Student: How does a binder grip a site where acidic side chains sit among aromatic and aliphatic ones? Covering the greasy groups risks stripping water from the charges.

Tutor: That is the problem posed by this DUF695 domain-containing protein from Bacteroidota. Our binder is a nanobody, numbered sequentially, as is the target. Every structure and binding outcome here is computed rather than measured.

Student: These are the sequences.

Target: MKYSFNIHKYLTPTGLKKERPIIDIDNSSQYGWYFYDEINNLSSDFDYVEEIVEKIEDVLSGKTDFYEGFGFELYMIECDREKAVVKNIFEDDKVEAIIPIQEVYELMRDWRDYLRDFYK

Starting nanobody: QVQLAESGGGLVQAGGSLRLSCAASGRTSGINAMGWFRQAPGKERDFVAGIIWGSGTTYYADSVKGRFTITRDNYKNTLYLQMDSLKPEDTAVYYCKGLFRDKPLSTFDWVWGQGTLVTVSS

The predicted pose of the binder on its target:
């Protein structure tokens, strides 16, 4: 999985200059429709991103066997020690993607670290 | 917790229109997504339309695209389904479903409404 981090600069309706952190994920559609939007929208909730990383680390270390999942909008992402399963919330039986857990962990860890620096 | 209450169902002639409402009450600050499903007699429950609460992005089953419109009112915590060009095949009990996040625990709850009957006569 290839990704990069950036700062999006914009004006509010009242003309106030604002910045927000964004992530760009190459070939994001192969990980499920709107996977990019899910990860990018987590930027507004750093405590949740930090929790997600901790829960994935618990699975990888064997402290827990399964992480019931995380998501923000369309997808829920459920994790075990080998894989992250991306499911569409409106189609309960439809698996959109299966991603090696290490790839999701590295993405979420790096995103957490970037957000940490942005919000410090 | 959260409760969903559907309204607006009824009997309508083919080609007619109806607007369904689904009011969310209780702890509604964590609405993640909401959608409409329907169940015809003797059939399984099918997805009709969904909306992501924050972004407003909408999704439709192929059978209703161009005829049905899903919308939301954030102030009233209410989901709507405008159903135009109704067909006898649209006859079903229509259910509202919501996905709610308990913010501190990052847990998710699915909530179903009780349903509202739509009958489309030929």
């Amino acid at each position: 999985m290839k990704y990069s981090f950036n700062i999006h600069k914009y004006l509010t309706p009242t003309g106030l200059k604002k910045e927000r952190p964004i992530i760009d994920i190459d070939n994001s559609s192969q990980y499920g429709w709107y996977f990019y939007d899910e990860i990018n929208n987590l930027s507004s909730d750093f405590d949740y991103v930090e929790e997600i990383v901790e829960k994935i680390e618990d699975v990888l270390s064997g402290k827990t066997d399964f992480y019931e999942g995380f998501g923000f909008e369309l997808y829920m992402i459920e994790c075990d020690r080998e894989k992250a399963v991306v499911k569409n919330i409106f189609e309960d039986d439809k698996v959109e993607a299966i991603i090696p857990i290490q790839e999701v962990y590295e993405l979420m860890r790096d995103w957490r670290d970037y957000l940490r620096d942005f919000y410090k | 917790q959260v409760q969903l209450a559907e309204s607006g169902g009824g009997l309508v002639q083919a080609g007619g229109s109806l607007r369904l409402s689904c009011a969310a009450s209780g702890r509604t600050s964590g609405i993640n997504a909401m959608g409409w499903f329907r169940q015809a007699p003797g059939k399984e429950r099918d997805f009709v339309a969904g909306i992501i609460w924050g972004s407003g992005t909408t999704y439709y089953a192929d059978s209703v695209k161009g005829r049905f419109t899903i919308t939301r009112d954030n102030y009233k915590n209410t989901l709507y389904l405008q159903m135009d060009s109704l067909k006898p095949e649209d006859t079903a009990v229509y259910y509202c479903k919501g996905l709610f996040r308990d913010k501190p625990l990052s847990t998710f709850d699915w909530v179903w409404g009780q349903g509202t009957l739509v009958t489309v006569s030929s």

Each mutant builds on the incumbent, the best design so far, and is compared with it. What do the binder changes Y59S and L105K do?

Tutor: The mutant underperforms in silico. Y59 in CDR2 rests against the target's Y34, L74 and F90, while L105 in CDR3 only grazes target E51. No reliable pose emerges. Serine probably leaves the hydrophobic patch uncovered, though the lysine may contribute.

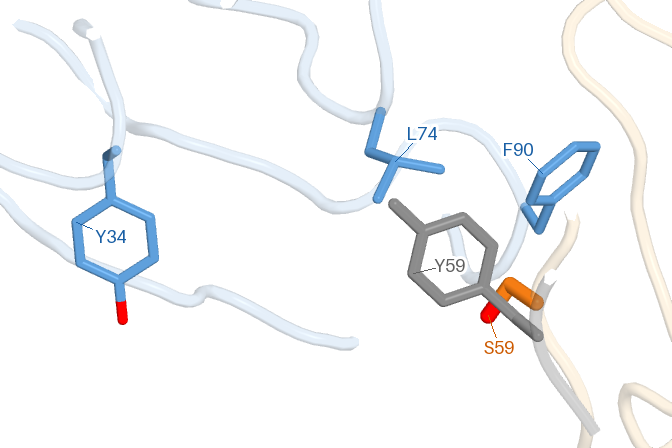
Y59S near target Y34, L74 and F90, with the old side chain gray, the new one orange and target residues blue. The close-ups each come from a single predicted structure, whose polar contacts are dashed; some don't hold up in repeat predictions, and the text doesn't count them.

Student: What about I52L with S55D?

Tutor: That pair is inferior by the score, with no dependable pose. In CDR2, I52 lies against target E73, L74 and F90, and S55 hydrogen-bonds to E73. Aspartate would set one negative charge against another, and leucine's different branching may fit less well.

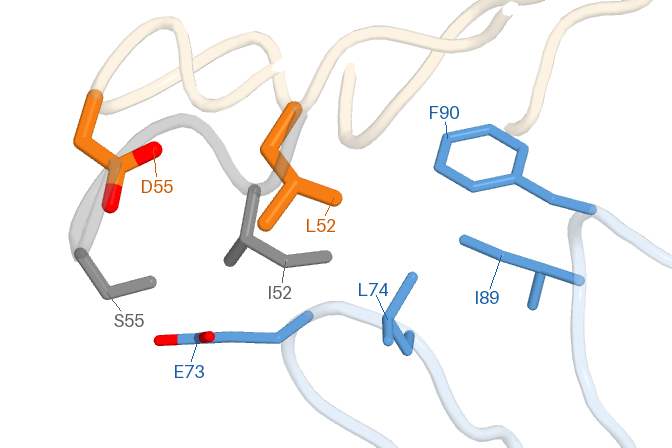
I52L and S55D beside target E73, L74, I89 and F90.

Student: And N32D with Y59R?

Tutor: It underperforms in silico. N32 in CDR1 brushes target F72 and E73, so aspartate may be repelled, while arginine removes the ring that covers target L74 and F90. The mutant's placement is uncertain.

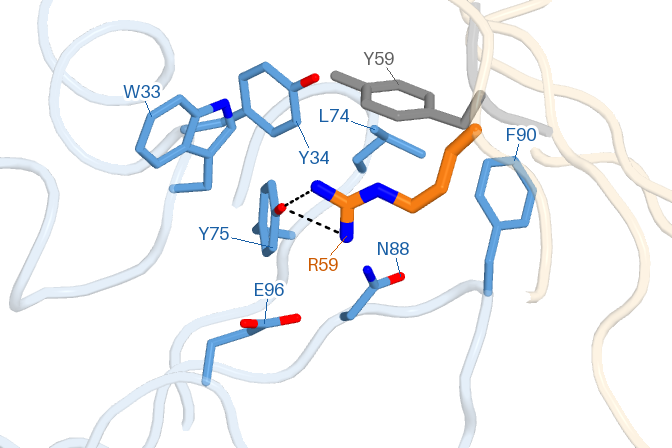
Y59R among target residues including Y34, L74 and F90.

Student: How do G35D and R101I fare?

Tutor: They are inferior by the score and yield no trustworthy pose. G35 in CDR1 sits just by target F90, an unlikely home for a charge. R101 in CDR3 forms a salt bridge with target D45 and leans on Y48, and isolated hydrocarbon such as isoleucine cannot replace that bridge.

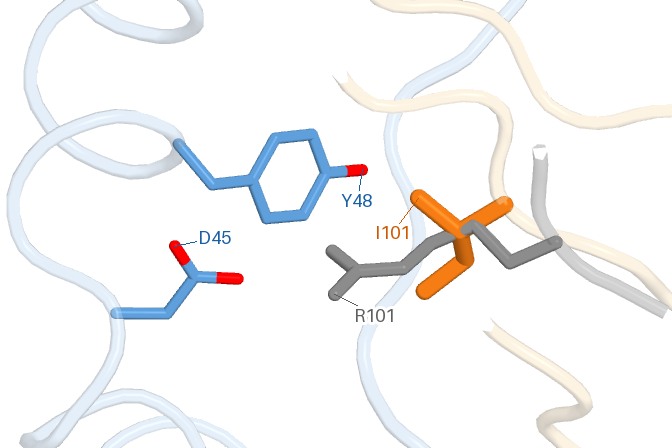
R101I with target D45 and Y48.

Student: Suppose we make A33L and S106H.

Tutor: The mutant underperforms in silico. A33 in CDR1 already touches target F90, so leucine may crowd it. Histidine replaces a CDR3 serine that hydrogen-bonds to target E51. Without a credible pose, neither can be singled out.

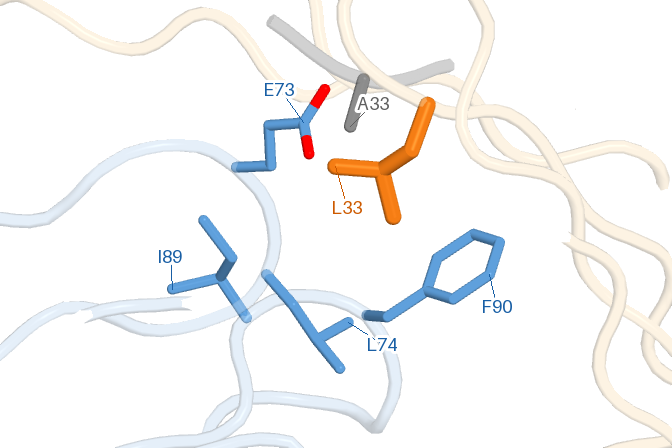
A33L near target E73, L74, I89 and F90.

Student: What happens with I52K and W110S?

Tutor: By the score, this is inferior, and no convincing complex forms. Lysine brings a charge near target L74 and F90, while serine removes the CDR3 tryptophan that covers target I89. Both plausibly cost hydrophobic contact.

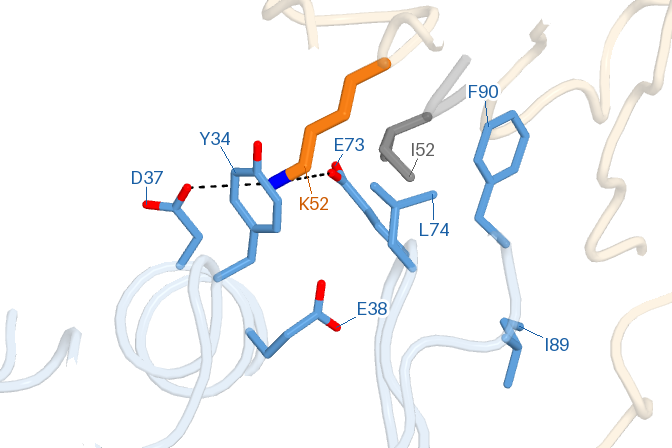
I52K with target residues including E73, L74 and F90.

Student: And N32F with S106F?

Tutor: This mutant outperforms the starting design in silico and becomes the incumbent. Where N32 hardly reached the target, F32 lies against its G71 and I89. F106 trades serine's hydrogen bond to target E51 for packing against Y48 and E51. Glycine leaves room for a ring, and glutamate has a hydrocarbon stem, so added burial may explain the gain. The two changes share the credit.

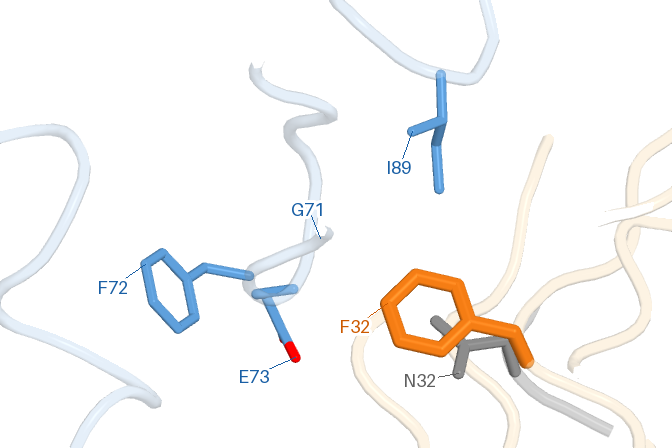
N32F beside target G71, F72, E73 and I89.

Student: What of D102N and P104E?

Tutor: They are far superior by the score, and both are carried forward. Neither CDR3 position holds a steady target contact before or after, but the binder's F108 gains packing against target G69 and G71. Replacing proline may let the loop settle differently, though the contacts alone don't explain so large a gain.

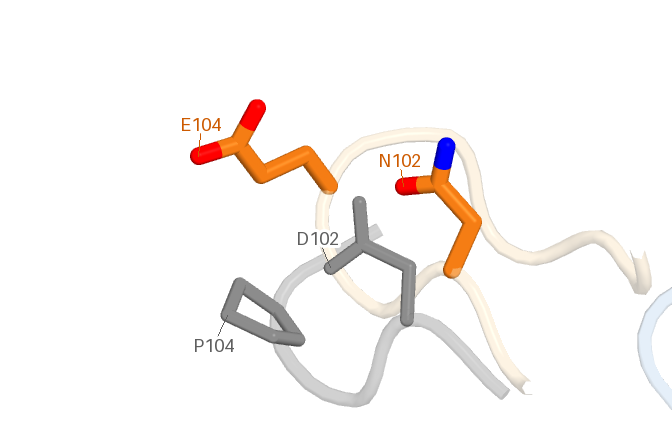
D102N and P104E, with the earlier binder laid onto the mutant's pose and no target residue close enough to draw.

Student: How about I52K with R101L?

Tutor: It underperforms heavily in silico, with no reliable pose. The binder gives up isoleucine's fit against target E73 and F90, along with arginine's salt bridge to target D45. An acidic neighbour evidently doesn't guarantee that lysine will help.

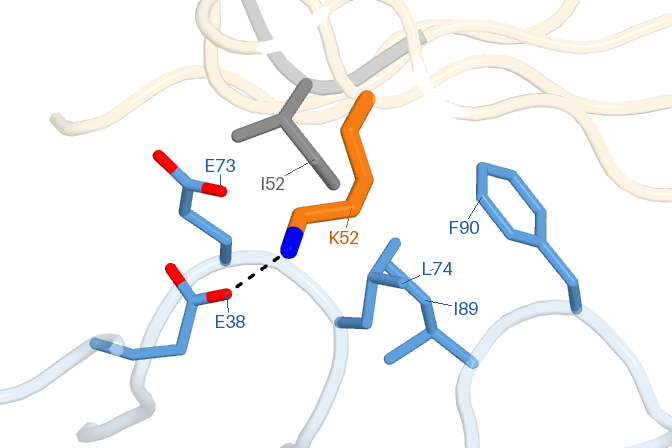
I52K near target E38, E73, L74, I89 and F90.

Student: And G35L with G50S?

Tutor: That mutant is far inferior by the score and cannot be placed with confidence. Both glycines, in CDR1 and CDR2, lightly touch target F90. I infer that their lack of side chains leaves space for its ring.

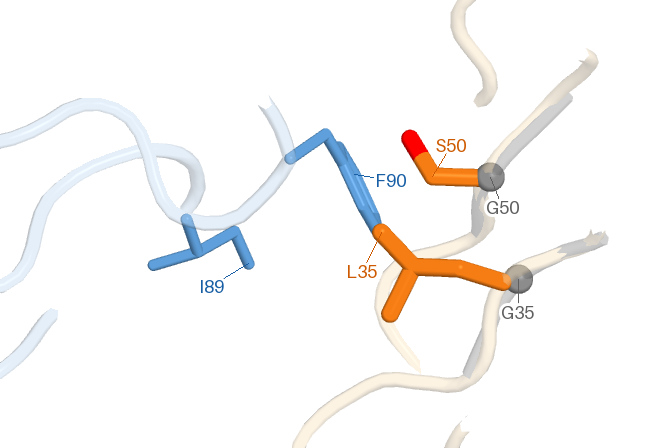
G35L and G50S near target I89 and F90, with the mutant laid onto the earlier design's pose.

Student: What do G35Y and L99F give?

Tutor: A mutant that underperforms by a wide margin in silico. Tyrosine adds bulk beside target F90, and phenylalanine replaces a CDR3 leucine nestled against target M76 and I89. Crowding is plausible, but there is no dependable pose to show it.

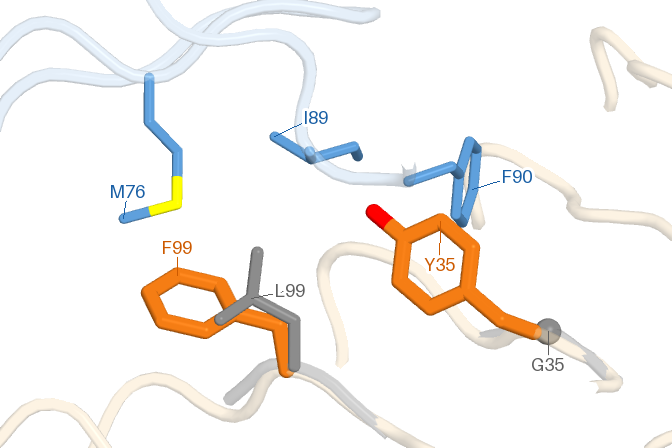
L99F and G35Y near target M76, I89 and F90, with the mutant laid onto the earlier design's pose.

Student: Then L99H with R101W?

Tutor: By the score it is far inferior, and its pose is unresolved. Histidine puts a polar ring against target M76 and I89. Tryptophan could in principle stack on target Y48, but it has no charge to offer D45.

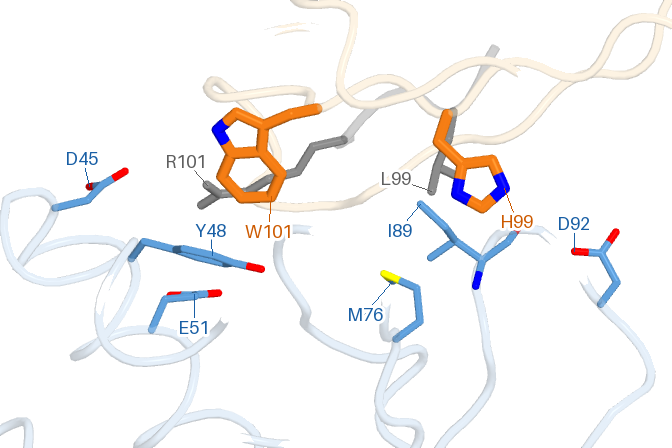
L99H and R101W with target D45, Y48, E51, M76, I89 and D92.

Student: What about T57S and F106G?

Tutor: The pair underperforms in silico. In CDR2, S57 gains a hydrogen bond to target E73, which threonine only skimmed. However, the incumbent's F106 lies against target E51 and K55 and makes a backbone hydrogen bond with G69, whereas glycine keeps only faint contact with E51 and G69. The binder's F108 also loses target G69 and G71. Those losses seem to outweigh the new bond.

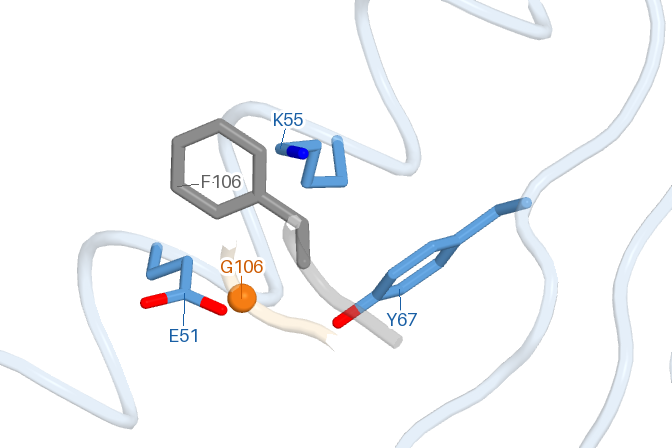
F106G beside target E51, K55 and Y67.

Student: And F106M with T107S?

Tutor: This is inferior by the score. M106 still packs against target E51 and K55, but the backbone bond to G69 disappears. S107 loses threonine's light touch on target E68 and G69, and the binder's F108 loses G71. A rigid ring at 106 may help hold this stretch of CDR3 in place.

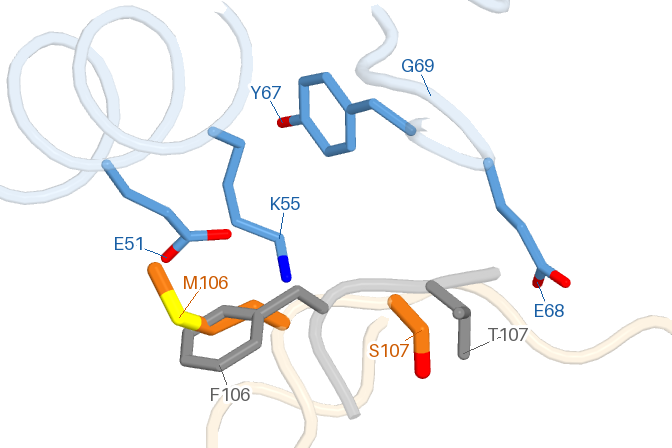
F106M and T107S near target E51, K55, Y67, E68 and G69.

Student: How do L105R and F108L compare?

Tutor: They outperform the incumbent in silico, and this mutant replaces it. Position 105 has no steady target contact either way. L108 keeps target G69 and M76, gives up F70 and G71, and adds a backbone hydrogen bond with E68. Elsewhere, binder F32 gains target E73 while binder A33 loses F90. The smaller leucine may let the backbones approach, and arginine may suit the acidic surroundings, but their effects aren't separated.

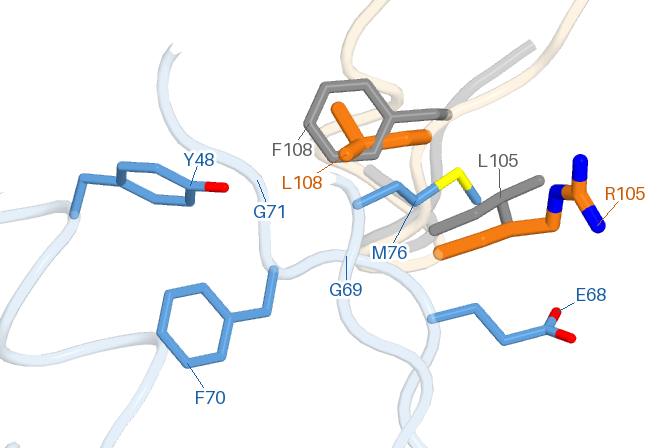
F108L and L105R with target Y48, E68, G69, F70, G71 and M76.

Student: What about S55D with T57S?

Tutor: The mutant is far inferior by the score, with no trustworthy pose. Both binder positions face target E73. S57 hydrogen-bonded to it in an earlier mutant, so suspicion falls on the aspartate, which swaps a hydrogen-bond donor for a repelling charge.

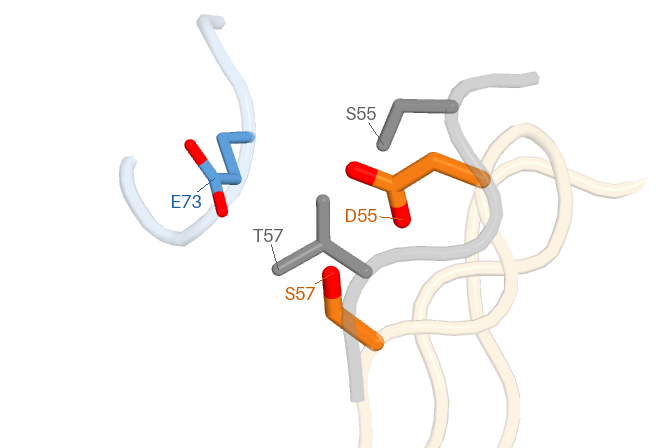
S55D and T57S beside target E73.

Student: And F106S with L108F?

Tutor: Restoring those starting residues underperforms in silico. S106 hydrogen-bonds to target E51 and touches K55, F108 regains target F70 and G71, and binder A33 recovers target F90. Yet the backbone bonds to target G69 and E68 both vanish, suggesting that they matter more than the recovered contacts.

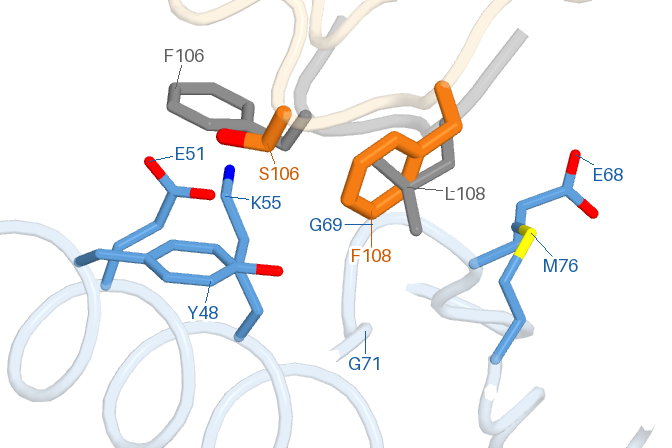
L108F and F106S among target residues including E51, K55, E68, G69 and M76.

Student: What do G50K and L108P do?

Tutor: They underperform severely in silico, leaving no credible pose. Lysine brings bulk and charge next to target F90. Proline lacks a backbone NH and constrains the loop, which could break the pairing with target E68.

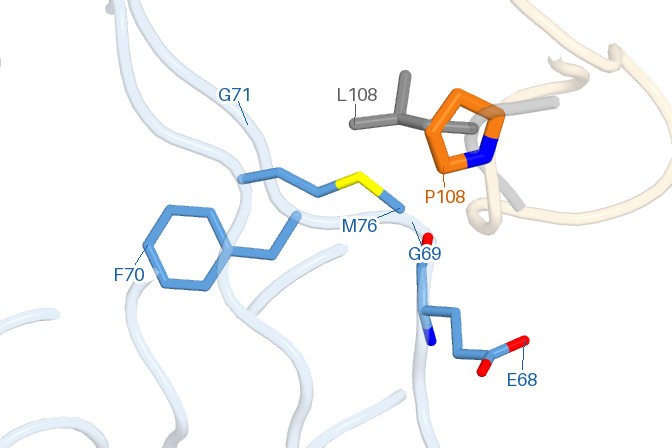
L108P near target E68, G69, F70, G71 and M76, with the mutant laid onto the earlier design's pose.

Student: Which design comes out best overall?

Tutor: The one carrying N32F, D102N, P104E, L105R, S106F and F108L. It is far superior to the start by the score, though its predicted interface is only moderately confident.

Final nanobody: QVQLAESGGGLVQAGGSLRLSCAASGRTSGIFAMGWFRQAPGKERDFVAGIIWGSGTTYYADSVKGRFTITRDNYKNTLYLQMDSLKPEDTAVYYCKGLFRNKERFTLDWVWGQGTLVTVSS

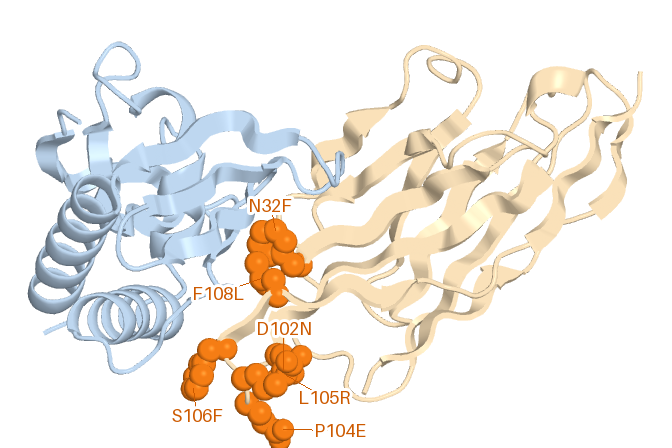
The whole final complex, with the target pale blue, the binder pale orange and side chains that differ from the start as orange spheres.

Student: So what does this target want from a binder?

Tutor: The predictions favor hydrophobic cover for the target's I89 and F90. Binder F47, from the framework, joins I52 and Y59 around F90, while F32, L99 and W110 meet I89. In CDR3, they favor a ring at 106 against target E51 and K55, and leucine at 108 against M76, with backbone bonds to target G69 and E68. Even loop positions without steady contacts, such as 102 and 104, can matter.

The target's acids are best given partners in these models: binder S55 donates to E73, K97 pairs with D92, and R101 pairs with E51 in the final design, having earlier paired with D45.

Because changes come in pairs, individual lessons remain inferences. Still, the predictions argue against side chains at the binder's glycines 35 and 50, acids facing target E73, and charges at binder 52 or 59. They also disfavor rings at 99, uncharged replacements for R101, and proline at 108.